The starting design was an antibody Fv set against a glutaredoxin family protein from Bacillales, with loops from both its chains resting on the target.

The target's sequence: MENQKVEIYTTKTCPDCKAAKEFLSSHSISYIENDIEDDSKNMDNLIALTGKHIVPTIKFGDEVFIGFSINREKIESLLT

The starting antibody: VH: EVKLEESGGGLVQPGGSMKLSCAASGFKLLGKAIDWVRQSPEKGLEWVAEIIKLPRHIAIHYAESVKGRFTVSRDDSKSSVYLQMNSLRAEDTGIYYCSGHAQKYWGQGTLVTVSA VL: QVVLTQSPGIMSASPGEKVTITCSASSSIISVYWFQQKPGTSPKLWIYSTSKLASGVPARFRGSGSGTSYSLTISRMEAEDAATYYCQQDSVISMTFGGGTKLEIK

Structure prediction before any mutation:
């Protein structure tokens, strides 16, 4: 699996972000959480990546998903 | 500076189809994300769709009111985004804008009238 | 999906008056945009990231808020500020707008 680096962009109260983190943890996937409320650099990086402020945004190497639940099937397919 | 220009609006009957275009020109072309937003006296500004260029794919999302009837696409070689509208309803009447670069740039709008 | 509720829908203010327009979100969001629109023109980005003024916006405008409660304030109303103002969020997939506030000069 080439994407050793998994990053997720989140906010503290985002329900879909919580679901994404629970999913990654349940699959024993290590990830870097970039909370965009805590650090403006995280917000700047998210805008540079997607042109949007949408959370969660999940990055598996070069693969980027905007939203977790809407992309769950695609994300599961990457893990198998 | 980016300049966005919508075209393709006009009068169409209910159940009909219409294709709108959004052309970008200037220093920074389309960018990563373009939104279609419409405006009517009854509903004000209403988001319609977004199209986002990501490294390995294009993400597309629609407002629930248009899902299944509208299709957005982009052609970066022409610096253009398109909105194909099918099964049009009276409620779709409004001025349609494209907007980009975190809503910094808006076109002038193109009027769509859905009327018998 | 996040619903933005603006208040008031319509208001009038005399020159020099302080104006406050509010935008309430149905669930917590990160920030709002504000747009100014005058009749016959496209919306103009006015405030972004809740509190940052877009280029050319007079310093009498101020944005503030967090979570579910946001506002646009004009410290001293001027005739040119008469317009419709919209708040907008794009923190979740469905971008949404408030219903607008029509601000008139007395």
């Amino acid at each position: 699996m080439e994407n050793q680096k998994v990053e997720i962009y989140t906010t503290k109260t985002c329900p879909d972000c919580k679901a994404a983190k629970e999913f990654l943890s349940s699959h024993s996937i290590s990830y870097i959480e970039n909370d965009i409320e805590d650090d403006s650099k995280n917000m700047d990086n998210l805008i540079a990546l997607t042109g949007k402020h949408i959370v969660p945004t999940i990055k598996f190497g070069d693969e980027v998903f905007i939203g977790f639940s809407i992309n769950r099937e695609k994300i599961e397919s990457l893990l198998t | 500076e980016v300049k966005l220009e919508e075209s393709g609006g006009g009068l169409v009957q209910p159940g009909g189809s219409m294709k709108l275009s959004c052309a970008a020109s200037g220093f920074k072309l389309l960018g990563k994300a373009i939104d279609w937003v419409r405006q009517s006296p009854e509903k004000g500004l209403e988001w319609v769709a977004e199209i986002i260029k990501l490294p390995r794919h294009i993400a597309i999302h629609y407002a629930e009111s248009v899902k299944g009837r509208f299709t957005v696409s982009r052609d970066d070689s022409k610096s253009s985004v398109y909105l194909q509208m099918n099964s049009l309803r009276a409620e779709d009447t409004g001025i349609y804008y494209c907007s980009g670069h975190a809503q910094k740039y808006w076109g002038q709008g193109t009027l769509v009238t859905v009327s018998a | 999906q996040v619903v933005l509720t603006q208040s008031p829908g319509i208001m009038s203010a005399s020159p020099g008056e302080k104006v406050t327009i509010t935008c309430s979100a149905s669930s917590s969001i990160i920030s709002v945009y504000w747009f100014q629109q005058k009749p016959g023109t496209s919306p103009k980005l006015w405030i972004y990231s809740t509190s940052k003024l877009a280029s050319g916006v007079p310093a009498r405008f101020r944005g503030s808020g967090s979570g579910t409660s946001y506002s646009l304030t004009i410290s001293r109303m001027e005739a040119e500020d008469a317009a419709t103002y919209y708040c907008q969020q794009d923190s979740v997939i469905s971008m949404t707008f408030g219903g607008g506030t029509k601000l008139e000069i007395k």

Every structure and outcome here was computed, and none was measured in an assay. Numbering runs sequentially along each chain, not by an antibody scheme. Antibody residues are labelled heavy-chain or light-chain, and all others are the target's.

At the centre, the target's Lys52 formed salt bridges with heavy-chain Asp35 and Glu50, while its loop neighbour His53 hydrogen-bonded to light-chain Tyr33 and Asp90. CDR-H2 lay along the target strand carrying Glu63, Val64 and Ile66, and heavy-chain Lys32 leaned on Leu49 and Thr50 in a helix.

The first round put phenylalanine in place of light-chain Ser28, a neutral change for predicted binding. This CDR-L1 serine had only grazed Thr13. The ring made fuller contact, apparently to little benefit, and the starting design remained the parent sequence.

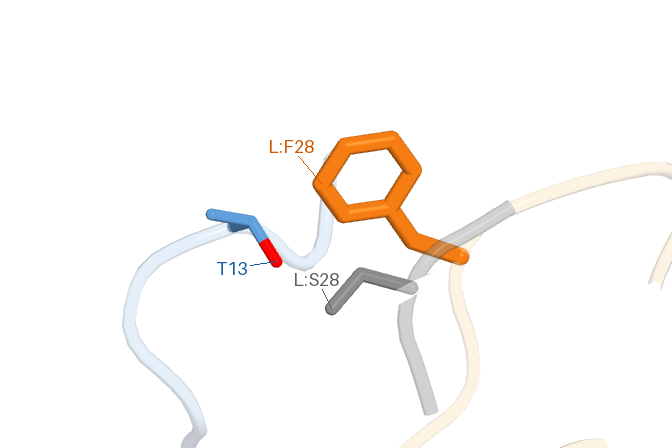
Phenylalanine in place of light-chain Ser28 beside Thr13, with the old side chain gray, the new one orange and the target blue. Each close-up shows one of several predicted models, with close polar atoms joined by dashes; some don't hold up in repeat predictions, and the text doesn't count them.

Incorporating glycine in place of heavy-chain Ala33 and glutamate in place of light-chain Asp90 was predicted to boost affinity. In CDR-L3, the longer acid kept the hydrogen bond to His53, reached Lys52 for a salt bridge and touched Ile54. The glycine, in CDR-H1, gave up alanine's contact with Lys52, while CDR-H3 settled against Ile47 and gained a backbone hydrogen bond to Gly51. Extra reach and extra room may both have helped. The pair went forward in the new parent sequence.

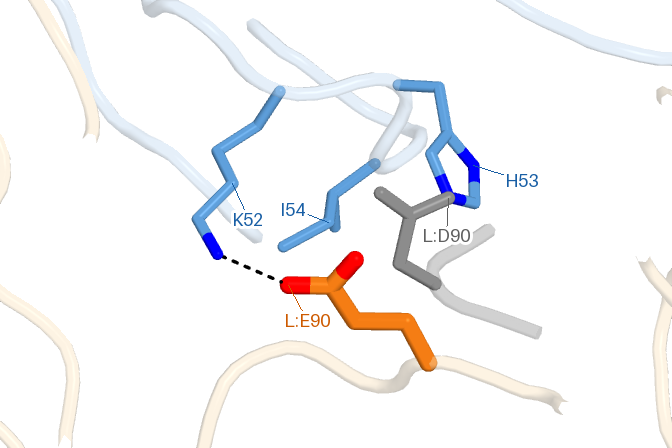
Glutamate in place of light-chain Asp90, with the target's Lys52, His53 and Ile54.

Against this target, glutamate in place of light-chain Ile93 was computed to be favorable. By then the CDR-L3 isoleucine only skimmed Ile70, whereas glutamate rested against it, and heavy-chain Lys32 recovered a contact with Leu49. No new salt bridge appeared, so perhaps a polar side chain simply suited a partly exposed spot. This change was kept too.

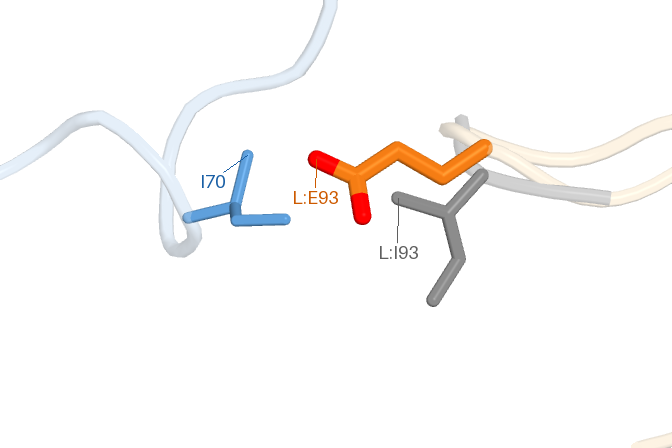
Glutamate in place of light-chain Ile93, beside the target's Ile70.

Next came tyrosine in place of heavy-chain Leu54 and isoleucine in place of heavy-chain Pro55: predicted binding went down sharply. Both CDR-H2 positions lost Val64, and heavy-chain Ile52 came away from Ile66. A bulky ring, the loss of proline's rigidity, or both may have spoiled the fit against the hydrophobic strand. The parent sequence stood.

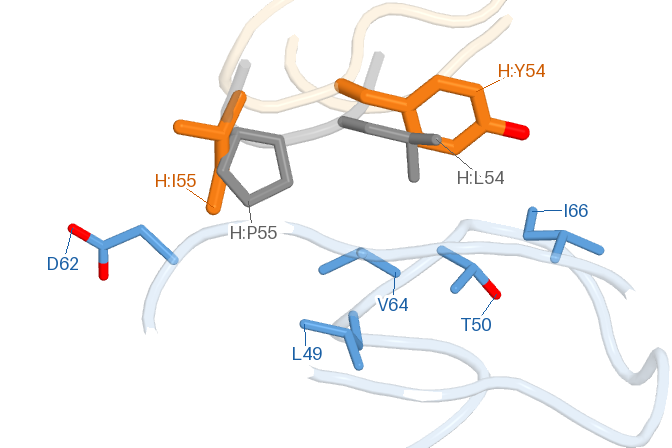
Tyrosine and isoleucine in place of heavy-chain Leu54 and Pro55, near the target's Asp62, Val64 and Ile66.

Introduced together, tyrosine in place of heavy-chain Pro55 and leucine in place of heavy-chain Arg56 were a setback for modelled binding. Tyrosine touched Asp62 but missed Val64, which proline had covered. Leucine stayed against Glu63 but, having no charge, could not replace arginine's salt bridge to Asp62. Either loss could explain the result, and neither change was kept.

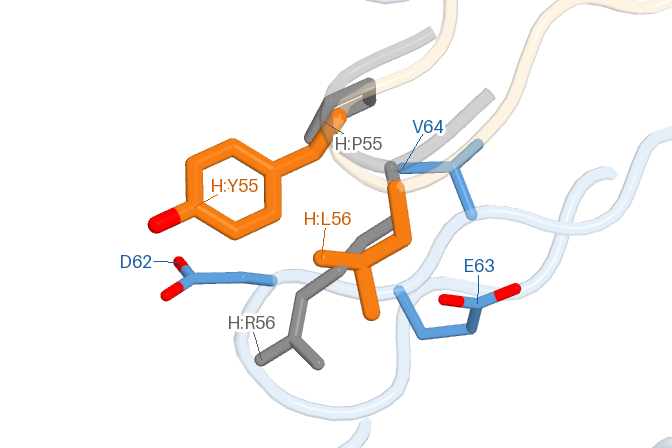
Tyrosine and leucine in place of heavy-chain Pro55 and Arg56, with the target's Asp62, Glu63 and Val64.

Pairing tyrosine in place of heavy-chain Pro55 with isoleucine in place of light-chain Val92 was predicted to reduce affinity greatly. This time tyrosine kept proline's partners and added Leu49 and Lys59, while the CDR-L3 isoleucine traded Ile66 for Gly67. Heavy-chain Gly33 lost a backbone hydrogen bond to Thr50, and heavy-chain Ala102 left Lys52 and His53. New contacts at the edge seemed to come at the centre's expense, and the pair was dropped.

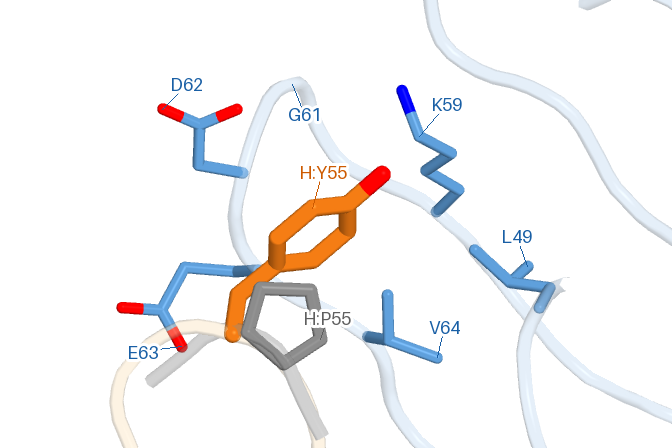
Tyrosine in place of heavy-chain Pro55, among the target's Leu49, Lys59, Asp62 and Val64.

For lysine in place of heavy-chain His101, the prediction was unfavorable. Old and new residues both lay against Ile47 from CDR-H3, so the contacts did not explain it. A full charge beside a hydrophobic side chain may have been costly. Histidine stayed.

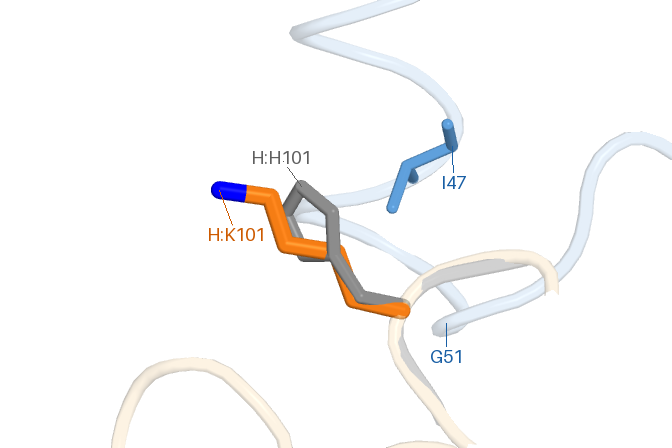
Lysine in place of heavy-chain His101, near the target's Ile47 and Gly51.

With tyrosine in place of light-chain Ser91, computed binding went down. The ring engaged Ile54 no better than the small CDR-L3 serine had. Hydrogen bonds to His53 appeared elsewhere, but heavy-chain Lys32 lost Leu49 and Thr50, and light-chain Ile30 lost Thr11. The bulk may have shifted the whole antibody, and serine was retained.

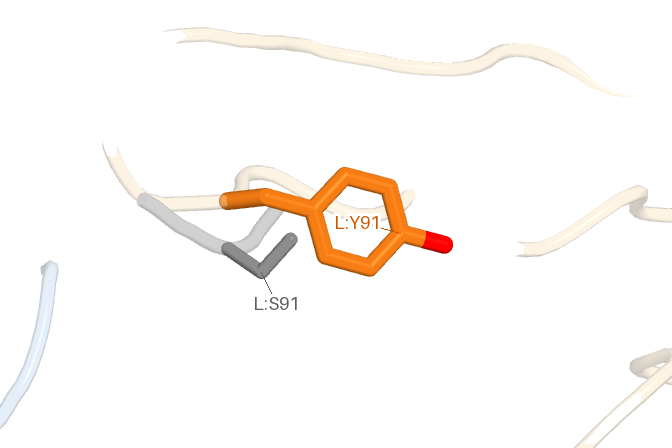
Tyrosine in place of light-chain Ser91, with no target residue close enough to draw.

Introduced into the parent sequence, isoleucine in place of light-chain Tyr33 and tyrosine in place of light-chain Val92 were a large setback for predicted binding. The CDR-L1 ring had lain against His53, which isoleucine scarcely reached. The new tyrosine kept Ile66 and Ile70 and added Gly67, but hydrogen bonds to the backbones of Thr50 and Glu37 disappeared. Losing the aromatic partner of His53 was one plausible cause, though not isolated. Both changes were discarded.

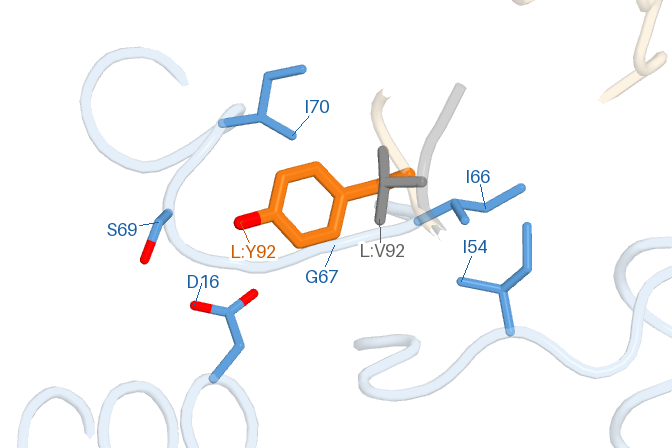
Tyrosine in place of light-chain Val92, with the target's Ile66, Gly67 and Ile70.

Incorporating tyrosine in place of light-chain Met95 cut modelled affinity steeply. Neither residue made much contact from this CDR-L3 position, but light-chain Glu90 lost its salt bridge to Lys52. The rigid ring probably disturbed a charged cluster that flexible methionine had accommodated. The parent sequence was unchanged.

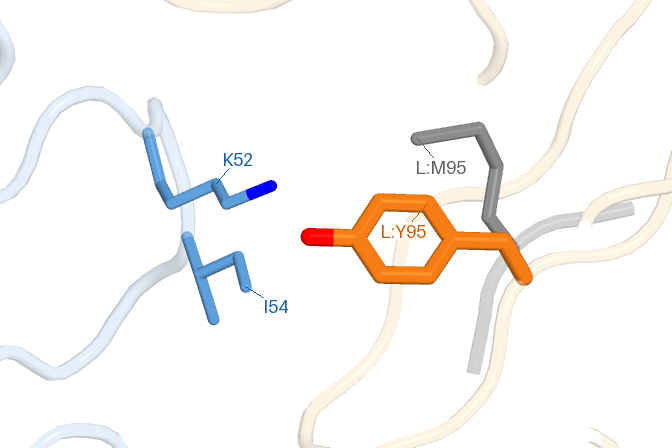
Tyrosine in place of light-chain Met95, near the target's Lys52 and Ile54.

Glycine in place of heavy-chain Ala102 had essentially no effect on predicted binding. Alanine's contacts with Ile47, Lys52 and His53 went, but the backbone hydrogen bond to Gly51 survived, and heavy-chain Gln103 gained a hydrogen bond to His53. The backbone seemed to matter more here than the methyl group. The change was not adopted in this round.

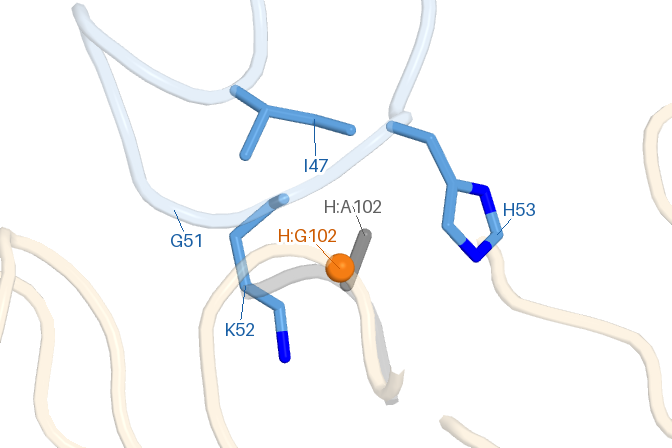
Glycine in place of heavy-chain Ala102, with the target's Ile47, Gly51, Lys52 and His53.

As for tyrosine in place of heavy-chain Lys32, expected binding went down. Lysine had stretched along Leu49 and Thr50, whereas the ring only brushed that helix, and light-chain Lys52 lost its hydrogen bond to the backbone of Glu37. A slender, flexible chain apparently followed this surface better, and lysine remained.

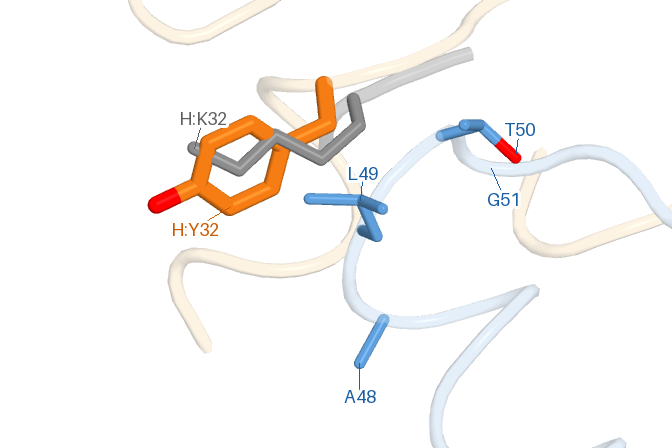
Tyrosine in place of heavy-chain Lys32, beside the target's Ala48, Leu49 and Thr50.

Introduced into this antibody, phenylalanine in place of heavy-chain His101 was neutral for modelled binding. It met Ile47 as histidine had. Taken with the earlier lysine, this suggested that the site accepted a ring more readily than a flexible, charged chain. The parent sequence kept its histidine.

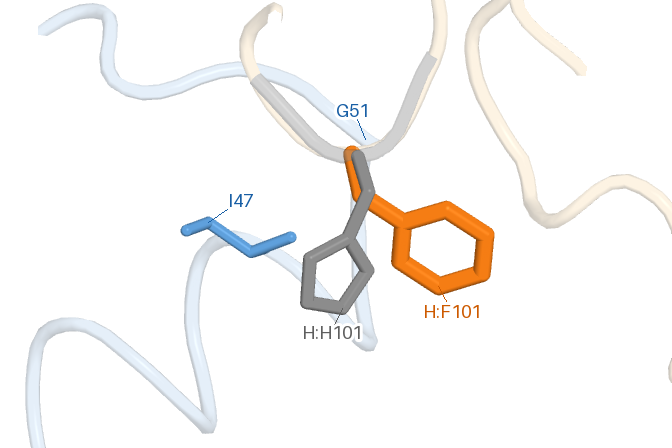
Phenylalanine in place of heavy-chain His101, near the target's Ile47 and Gly51.

Incorporating isoleucine in place of heavy-chain Leu54 and aspartate in place of light-chain Glu90 was predicted to reduce affinity severely. Isoleucine retained Val64 and Ile66 and added Thr50, and aspartate still bridged to Lys52. Heavy-chain Lys32 lost Leu49, but the contacts hardly accounted for so large a fall. Branching near the backbone or the shorter acid might have strained the fit. Neither was carried forward.

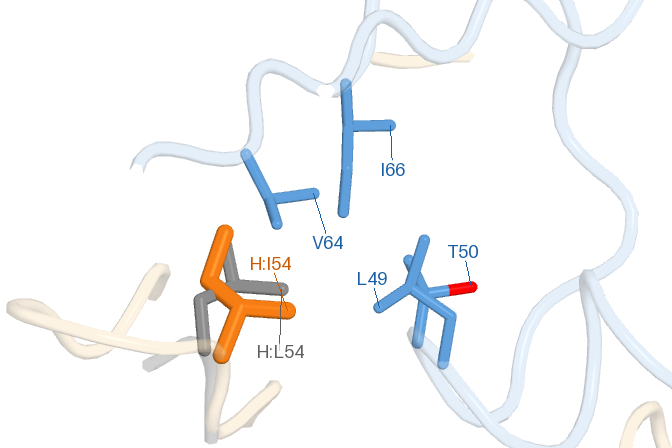
Isoleucine in place of heavy-chain Leu54, among the target's Thr50, Val64 and Ile66.

For leucine in place of heavy-chain Gly31 together with glycine in place of heavy-chain Ala102, the prediction was favorable. Like the residue it replaced, leucine made no lasting contact with the target, and the new glycine again held only the backbone bond to Gly51. Heavy-chain Leu29 now reached Ala48, heavy-chain Lys32 reached Gly51 and light-chain Tyr33 hydrogen-bonded to His53, although heavy-chain Gly33 lost its bond to Thr50. Since the glycine alone had been neutral, leucine appeared to contribute, by itself or in concert, perhaps by reshaping CDR-H1. Both changes were kept.

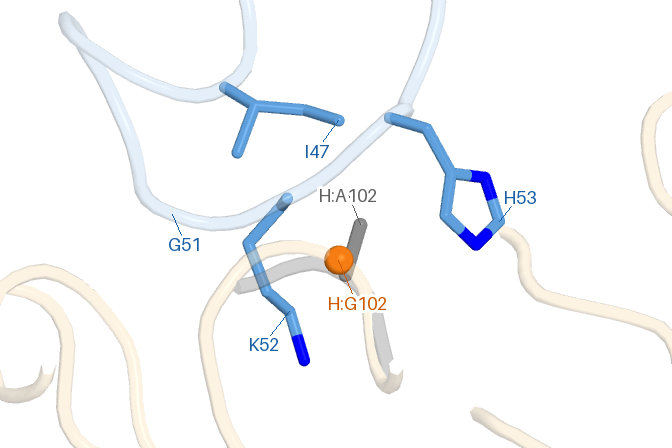
Glycine in place of heavy-chain Ala102, shown against the target's Ile47, Gly51, Lys52 and His53.

That gave the best design overall, predicted to bind far better than the start, with a confidently modelled interface. It carried heavy-chain Leu31, Gly33 and Gly102, and light-chain Glu90 and Glu93.

Its sequence: VH: EVKLEESGGGLVQPGGSMKLSCAASGFKLLLKGIDWVRQSPEKGLEWVAEIIKLPRHIAIHYAESVKGRFTVSRDDSKSSVYLQMNSLRAEDTGIYYCSGHGQKYWGQGTLVTVSA VL: QVVLTQSPGIMSASPGEKVTITCSASSSIISVYWFQQKPGTSPKLWIYSTSKLASGVPARFRGSGSGTSYSLTISRMEAEDAATYYCQQESVESMTFGGGTKLEIK

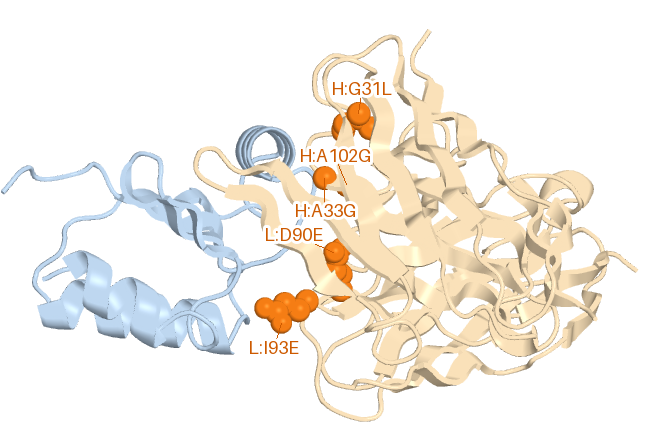
The whole final complex, with the target pale blue, the antibody pale orange and the side chains that differ from the start as orange spheres.

So what did this target want? The predictions favored acids around its Lys52, supplied by heavy-chain Asp35 and Glu50 and light-chain Glu90, with the ring of light-chain Tyr33 against His53. They favored modestly sized hydrophobic residues over Val64, Ile66 and Ile70, namely heavy-chain Ile52, Leu54 and Pro55 and light-chain Val92, flanked by charged heavy-chain Arg56 and light-chain Glu93. Along the helix, they preferred flexible heavy-chain Lys32, with leucine just before it, a ring at heavy-chain position 101, and small residues at heavy-chain positions 33 and 102, the latter offering its backbone to Gly51.

They disfavored lysine against Ile47, and tyrosine at heavy-chain position 32 or light-chain positions 91 and 95. Every paired change that disturbed heavy-chain Leu54 or Pro55 also lowered predicted binding. On this surface, the models favored close fit and well-placed charge over added bulk.